Designing a minibinder against Reinekea FlgI

The target was the flagellar basal body P-ring protein FlgI from Reinekea.

Target sequence: MKTIFLILLISLSMAAHAEPLGNLASVEDGLDSTNLDNVSDDYIRLTLNVASYQTASAIKNAVESWLGPDMVIVESASLLKIQAPRDSTARVEFLSALLNLDIQ

Starting binder: MEKEELLKIFEEVFSFFPDIPEGDYELMLEKAEELFEEILEEEEESEEELEEKYERFKFKLWFLFEEYEEEIKEKKNQ

Here is the predicted structure of the unmutated complex.
């Protein structure tokens, strides 16, 4: 009897996972690295922690449900480009909201 | 109420675009009003949901201003 309750608890916990975007991906945008010539004023680049087209599609759906169509380009199973404000102050505010977005 | 928040957000965003002529203020405000009405139609609200709608409005308005600024610059090049 106790073993059955334990299995049920584990199953419920696994089914309740919604994660913020910041747990699934890292921002590669805008550091003054070797990419000075390739700075994209229009986009923020996200790299997925685990390459997955399913996860990339889930992120695209969430962002575009939030802000509308044509916001996200999936470039590979691990690389996304998301349209972002060009102003540095607005861009920081946008990143904060973006990284807290819940992904199913 | 909600119109006060619309104007507050609009003025904040507009202040970041000094290259947009003051003569275009009313045009941009009309566009902002249409966007605001679209967002407010969508769902019933708690205070948290309302703040999320205002945040979404602000980012959408920001992108609208950036697009308009590009249109102005392209017309000057014609």
């Amino acid at each position: 009897m106790k073993t059955i309750f334990l299995i049920l608890l584990i199953s419920l916990s696994m089914a309740a996972h919604a994660e913020p975007l910041g747990n699934l991906a890292s921002v590669e945008d805008g550091l003054d690295s070797t990419n000075l010539d390739n700075v994209s004023d229009d986009y923020i680049r996200l790299t997925l922690n685990v390459a997955s087209y399913q996860t990339a599609s889930a992120i695209k759906n969430a962002v575009e449900s939030w802000l509308g169509p044509d916001m996200v380009i999936v470039e590979s199973a691990s690389l996304l480009k998301i349209q972002a404000p060009r102003d540095s102050t607005a861009r920081v505010e946008f990143l904060s909201a973006l990284l807290n977005l819940d992904i199913q | 109420m909600e119109k006060e928040e619309l104007l507050k957000i609009f003025e904040e965003v507009f202040s970041f675009f000094p290259d947009i002529p003051e003569g275009d203020y009313e045009l941009m405000l009309e566009k902002a009003e249409e966007l605001f009405e679209e967002i407010l139609e969508e769902e019933e609200e708690s205070e948290e949901e309302l703040e999320e709608k205002y945040e979404r409005f602000k980012f959408k308005l920001w992108f609208l201003f950036e697009e308009y600024e590009e249109e102005i610059k392209e017309k000057k090049n014609q």

Every structure here, and every gain, loss or tie, was computed rather than measured.

Step 1 made p.Arg56Met + p.Phe59Met + p.Glu70Val in the binder's third helix. Arg56 had rested on the target's Trp66, Phe59 on its Trp66, Glu93, Phe94 and Ala97, and Glu70 had formed a salt bridge with its Arg86. Predicted affinity fell sharply. No reliable binding mode emerged, perhaps because a ring and a charge pair vanished together.

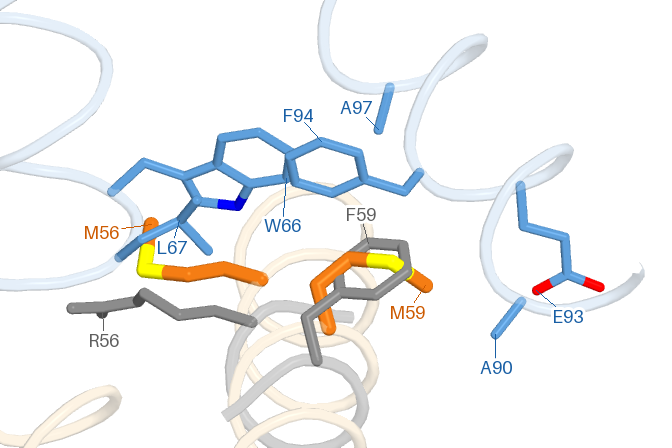
Binder swaps p.Phe59Met and p.Arg56Met near target Trp66 and Phe94, with old side chains gray, new ones orange and target residues blue. These views use one predicted model apiece and draw its polar contacts as dashes; the description keeps to bonds found in a majority of the models.

Step 2 tried p.Arg56Leu + p.Phe59Ile + p.Trp62Phe + p.Phe63Tyr. Further along that helix, Trp62 had covered target Pro85, Asp87 and Ala90, and Phe63 target Met71, Gln83, Ala84, Pro85 and Phe94. The calculation strongly disfavored the set. Its placement was uncertain, and no single swap could be blamed.

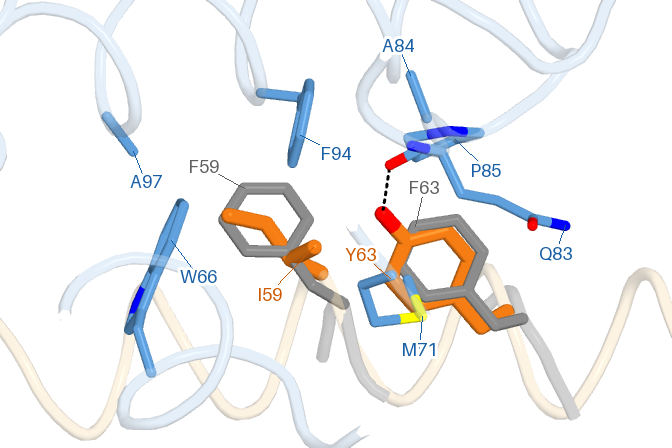
p.Phe63Tyr and p.Phe59Ile by target Trp66, Met71 and Phe94.

Step 3 paired p.Glu34Ala + p.Trp62His, changing a second-helix residue without lasting target contact and the ring over target Pro85. Predicted affinity rose, making this the parent for further swaps. His62 kept target Pro85 and Ala90 but let go of Asp87. A smaller, polar ring may have suited this partly charged spot, though Ala34 could have contributed.

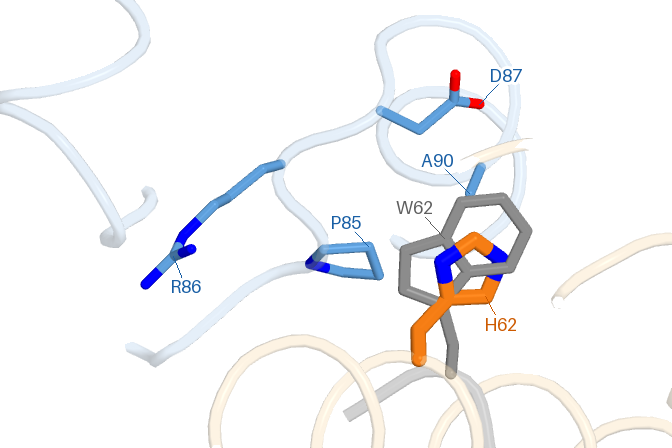
p.Trp62His beside target Pro85, Asp87 and Ala90.

In step 4, p.Arg56Tyr + p.Phe59Ile replaced an arginine lying on target Trp66 and Leu67, and its phenylalanine neighbor. The variant ranked far lower and could not be placed with confidence. Branched isoleucine may have been a poor substitute for a flat ring.

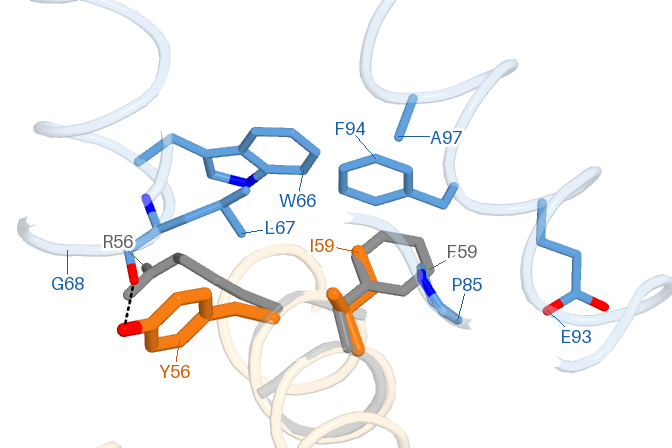
p.Phe59Ile and p.Arg56Tyr near target Trp66, Leu67 and Phe94.

Step 5 was p.Glu52Met + p.His62Lys. Glu52 had only grazed target Trp66, while His62 sat on target Pro85 and Ala90. Predicted affinity decreased steeply, with no dependable pose. A flexible, charged lysine plausibly covered those small nonpolar residues less well.

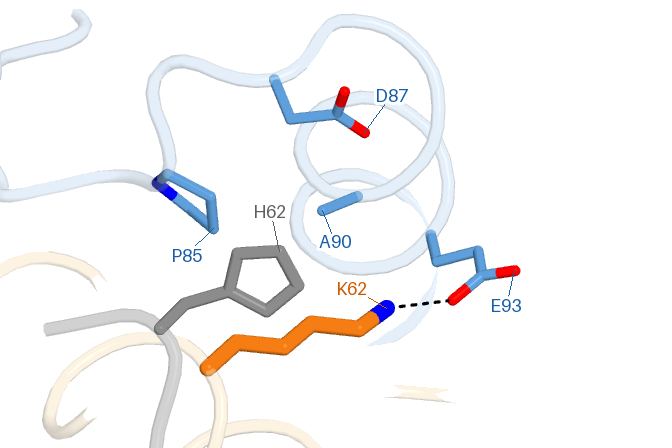
p.His62Lys near target Pro85 and Ala90.

Step 6 combined p.Arg56Ile + p.His62Leu + p.Glu66Tyr. Besides the residues on target Trp66 and Pro85, this changed the binder's Glu66, which had held target Arg86 by a salt bridge and a backbone hydrogen bond. The trio was predicted to be highly deleterious. Without a trustworthy complex, the cause stayed unclear.

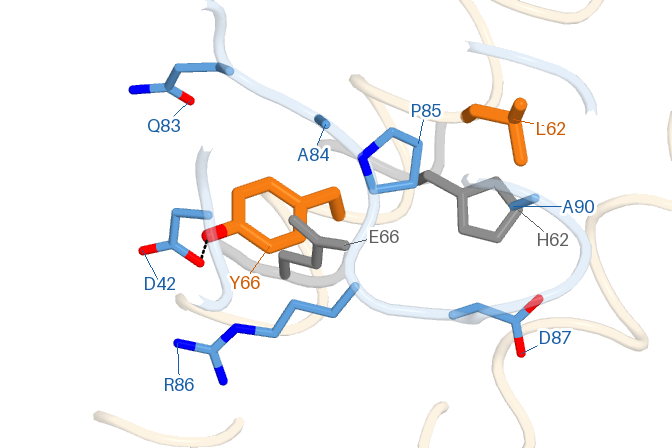
p.Glu66Tyr and p.His62Leu around target Pro85 and Arg86.

Step 7 introduced p.Lys58Met + p.Phe59Arg + p.Glu70Gln. Lys58 and Glu70 had paired with target Glu93 and Arg86, and Phe59 had lain against target Phe94. The design ranked much lower, and its docking was unresolved. Erasing salt bridges while putting charge into a greasy patch was probably costly.

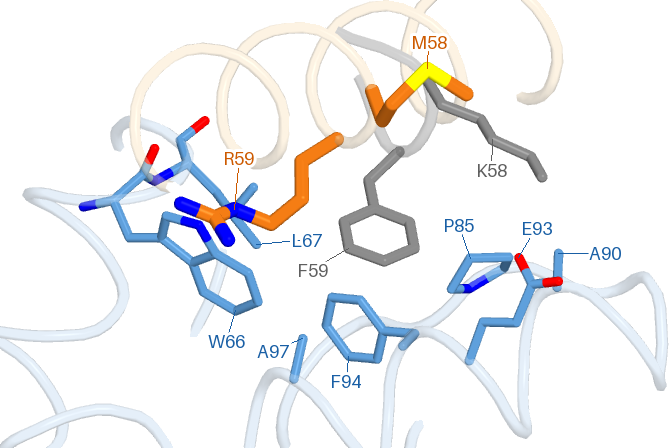
p.Phe59Arg and p.Lys58Met, overlaid on the parent's pose, near target Glu93 and Phe94.

Step 8 tested p.Phe16Lys + p.Phe59Leu, replacing a first-helix ring on target Asp87 and the ring between target Trp66 and Phe94. Predicted affinity fell heavily. No convincing pose remained to show which swap mattered.

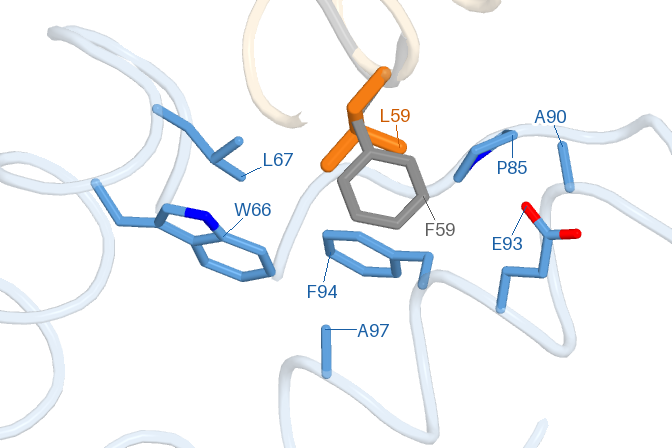
p.Phe59Leu among target Trp66, Glu93 and Phe94.

Step 9 brought p.Glu41Arg + p.Glu55Leu + p.Glu67Lys + p.Glu70Asp. The binder's Glu41 and Glu67 had no steady partners, Glu55 brushed target Ala97, and Glu70 paired with target Arg86. The calculation favored the set, which became the parent. Leu55 now leaned on target Glu93 and Asp70 preserved the salt bridge. Added packing and less negative charge near an acidic target may both have helped.

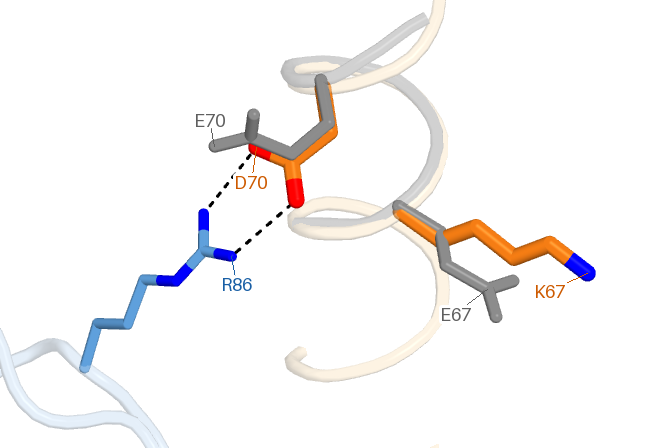
p.Glu70Asp and p.Glu67Lys with target Arg86.

Step 10 made p.Phe16Met + p.Lys58Tyr + p.Phe63Pro + p.Glu66Arg, at residues facing target Asp87, Glu93, the Met71–Pro85 patch and Arg86, respectively. Predicted affinity dropped a long way. Arg66 gained a salt bridge to target Asp42 but sat near the like-charged Arg86, Tyr58 gave up the pairing with target Glu93, and Pro63 retained only target Met71. Proline probably also strained the helix.

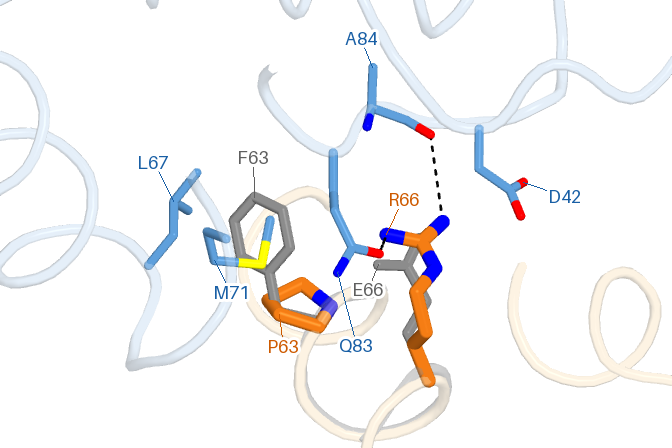
p.Glu66Arg and p.Phe63Pro near target Asp42 and Met71, with the old binder overlaid on the new pose.

Step 11 applied p.Met1Ser + p.Phe16Lys + p.Glu66Thr. Met1 had no regular contact, Phe16 touched target Asp87, and Glu66 gripped target Arg86 while lying near the like-charged Asp42. Predicted affinity increased, and all three swaps were carried forward. Lys16 added a salt bridge to target Asp87, and neutral Thr66 still lay against target Arg86. Better charge matching was a likely reason, despite the bonds given up with Glu66.

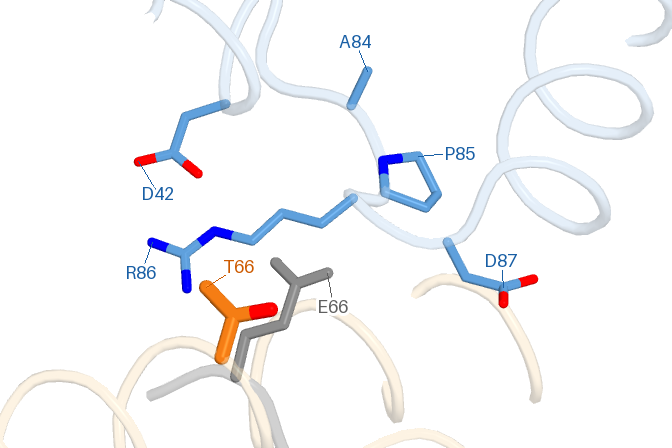
p.Glu66Thr near target Asp42 and Arg86.

Step 12 tried p.Glu52His + p.His62Phe + p.Glu69Pro. In the new parent, Glu52 hydrogen-bonded to target Trp66, His62 covered target Pro85 and Ala90, and Glu69 paired with target Arg86. This was strongly disfavored by the calculation. Phe62 also reached target Asp87, but His52 and Pro69 had no partners. Those losses, or a proline-distorted helix, may have been responsible.

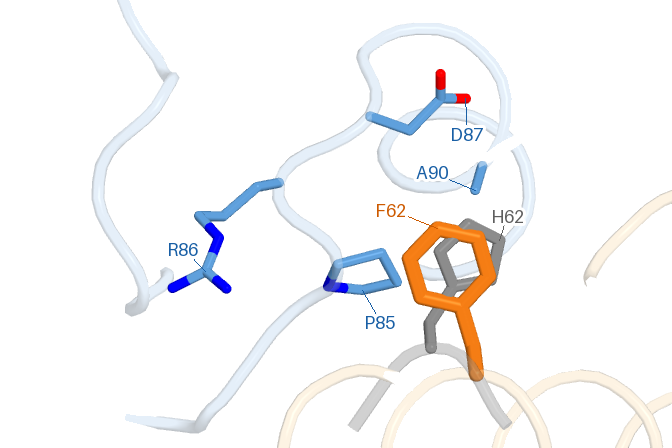
p.His62Phe against target Pro85, Asp87 and Ala90.

With p.Lys16Phe + p.Leu55Val + p.Lys58Glu, step 13 changed the lysines paired with target Asp87 and Glu93, and the leucine resting on the latter. It ranked far below the parent. Both salt bridges disappeared, Val55 lost touch, and Glu58 faced target Glu93, presumably repelling it.

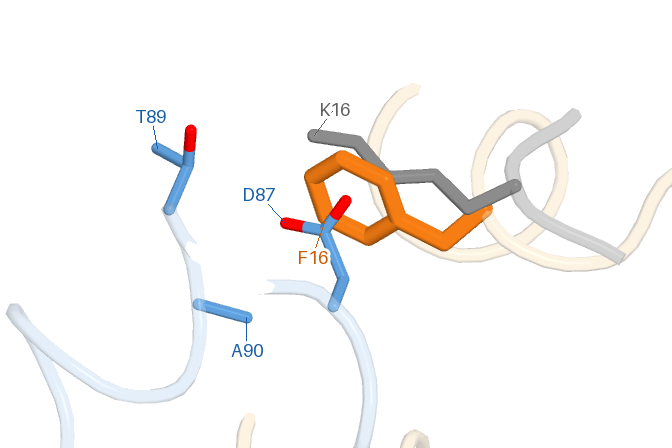
p.Lys16Phe beside target Asp87.

Step 14 was p.Leu55Ile + p.Arg56Gln + p.Lys60Leu + p.Asp70Ile, whose old residues met target Glu93, Trp66, Leu67 and Arg86 in turn. A large decrease in predicted affinity followed. Gln56 and Leu60 kept their partners, with Gln56 adding a backbone hydrogen bond. The likelier costs were Ile55 leaving target Glu93 and Ile70 abandoning the salt bridge.

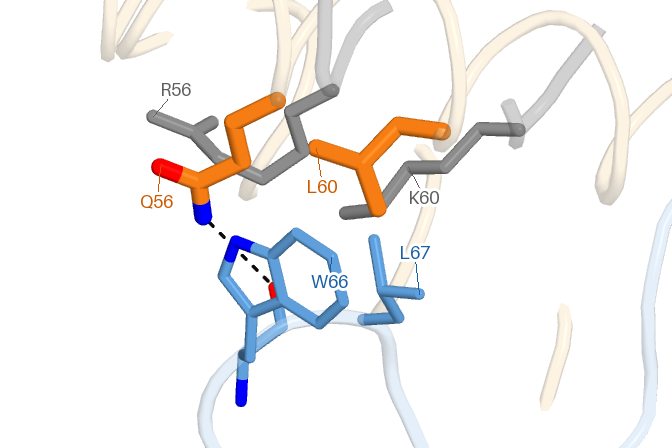
p.Arg56Gln and p.Lys60Leu by target Trp66 and Leu67.

Step 15 combined p.Glu52Gln + p.Phe59Leu + p.Glu69Pro. The glutamates had bonded to target Trp66 and Arg86, and Phe59 had spanned target Trp66, Leu67, Glu93, Phe94 and Ala97. Predicted affinity fell. Leu59 no longer reached target Glu93 or Ala97, Gln52 lost the hydrogen bond, and binder positions 66, 69 and 70 all released target Arg86, possibly because proline disturbed the helix.

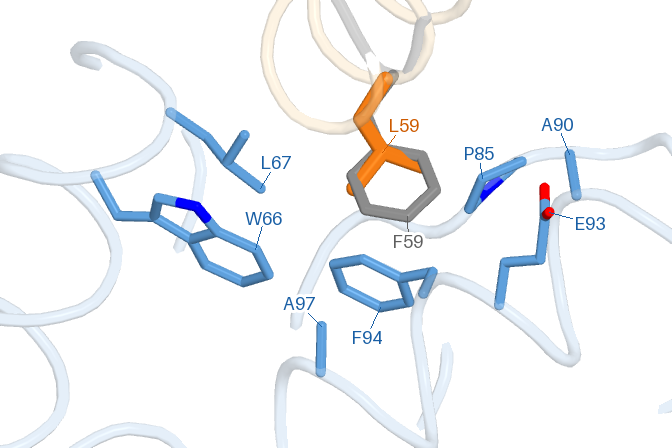
p.Phe59Leu near target Trp66, Leu67 and Phe94.

In step 16, p.Lys16Tyr + p.Arg56Tyr + p.Phe63Leu altered the partners of target Asp87, Trp66 and the patch around Met71. The result ranked far lower, with no credible binding mode. Losing a salt bridge while shrinking a well-packed ring may have been too much.

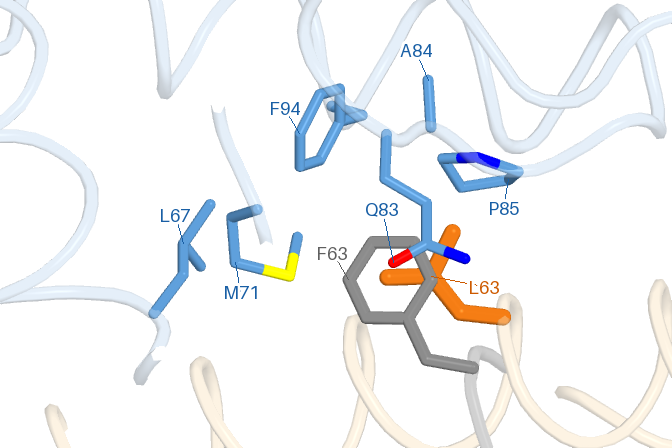
p.Phe63Leu among target Met71, Pro85 and Phe94.

Step 17 made p.Lys8Arg + p.Ile39Val in the first and second helices, where neither residue held the target. The pair was predicted to be neutral, so the parent stayed. Both conservative replacements remained off the interface, and the loss of the bonds from binder Glu52 and Glu69 carried no evident cost.

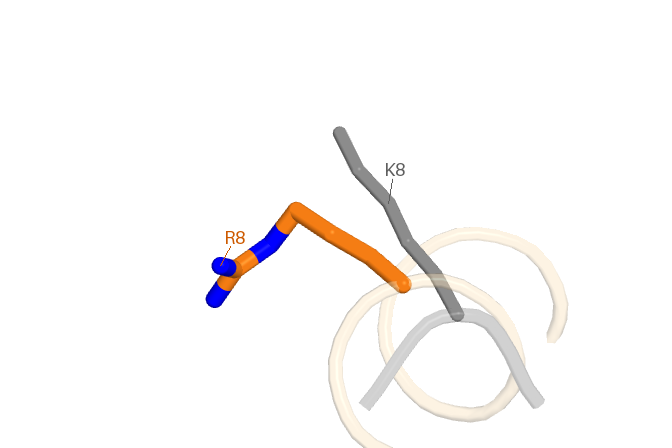
p.Lys8Arg, with no target residue close enough to draw.

Step 18 tested p.Tyr54Phe + p.Phe59Leu + p.Lys73Ile. Tyr54 had no steady contact, Phe59 spanned the patch around target Phe94, and Lys73 lay near the like-charged target Arg86. Predicted affinity was about unchanged, and the parent was kept. Leu59 still touched target Trp66, Leu67 and Phe94, and relief from Lys73's repulsion may have offset its shorter reach. Leucine was thus tolerable here, though contacts did not explain the contrast with step 8.

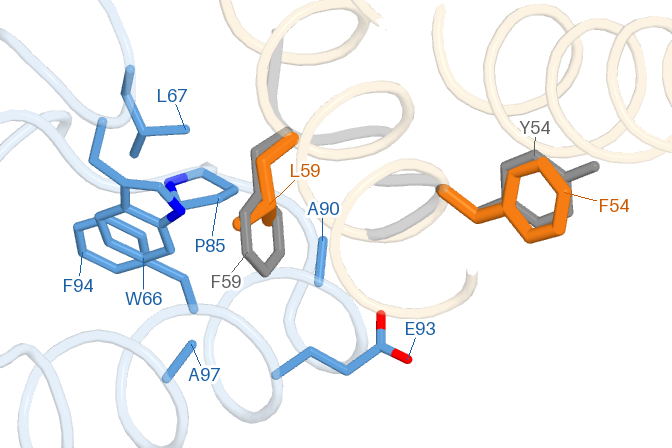
p.Phe59Leu and p.Tyr54Phe with target Trp66, Leu67 and Phe94.

Step 19 paired p.Lys16Asp + p.Leu55Ile, at the residues touching target Asp87 and Glu93. The calculation disfavored it by a wide margin. Asp16 put like charges together where a salt bridge had been, and Ile55 made no lasting contact. Both plausibly hurt.

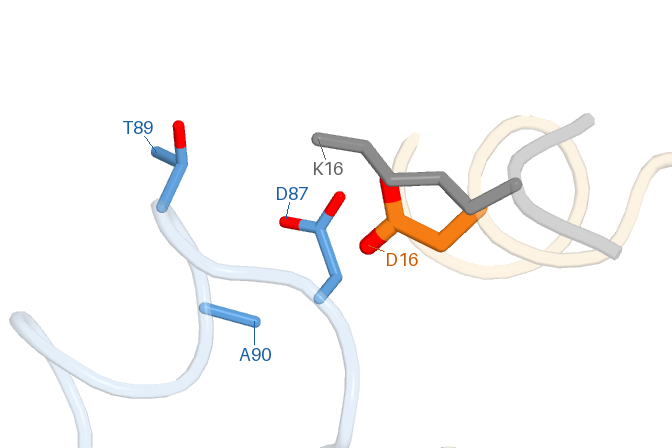
p.Lys16Asp next to target Asp87.

The best design came from step 11, carrying the swaps of steps 3, 9 and 11. It ranked far above the start, with a confidently predicted interface.

Final binder: SEKEELLKIFEEVFSKFPDIPEGDYELMLEKAEALFEEILREEEESEEELEEKYLRFKFKLHFLFTKYEDEIKEKKNQ

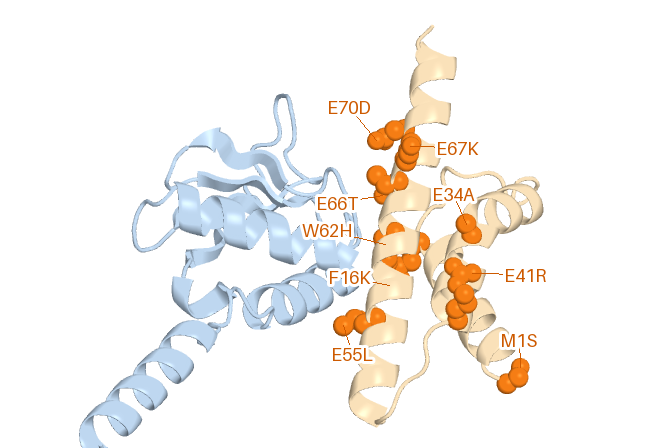
The final complex, with the target pale blue, the binder pale orange and side chains changed from the start as orange spheres.

Because swaps always came in groups, the lessons for single positions are inferences. The predictions favor an unbroken third helix with phenylalanines at binder positions 59 and 63, covering the target's Trp66, Leu67, Met71, Pro85 and Phe94, although leucine at 59 can be tolerated. Beside them, they favor histidine at 62 over target Pro85 and Ala90, leucine at 55 against target Glu93, and the long Arg56 and Lys60 side chains on target Trp66 and Leu67.

Around that core, the predictions favor complementary charges: lysines at binder positions 16 and 58 for target Asp87 and Glu93, and an acid at 70 for target Arg86, with a small neutral residue at 66 alongside. They argue against acids at 16 or 58, valine or isoleucine at 55, a positive charge at 59 or 62, and proline in the binding helix.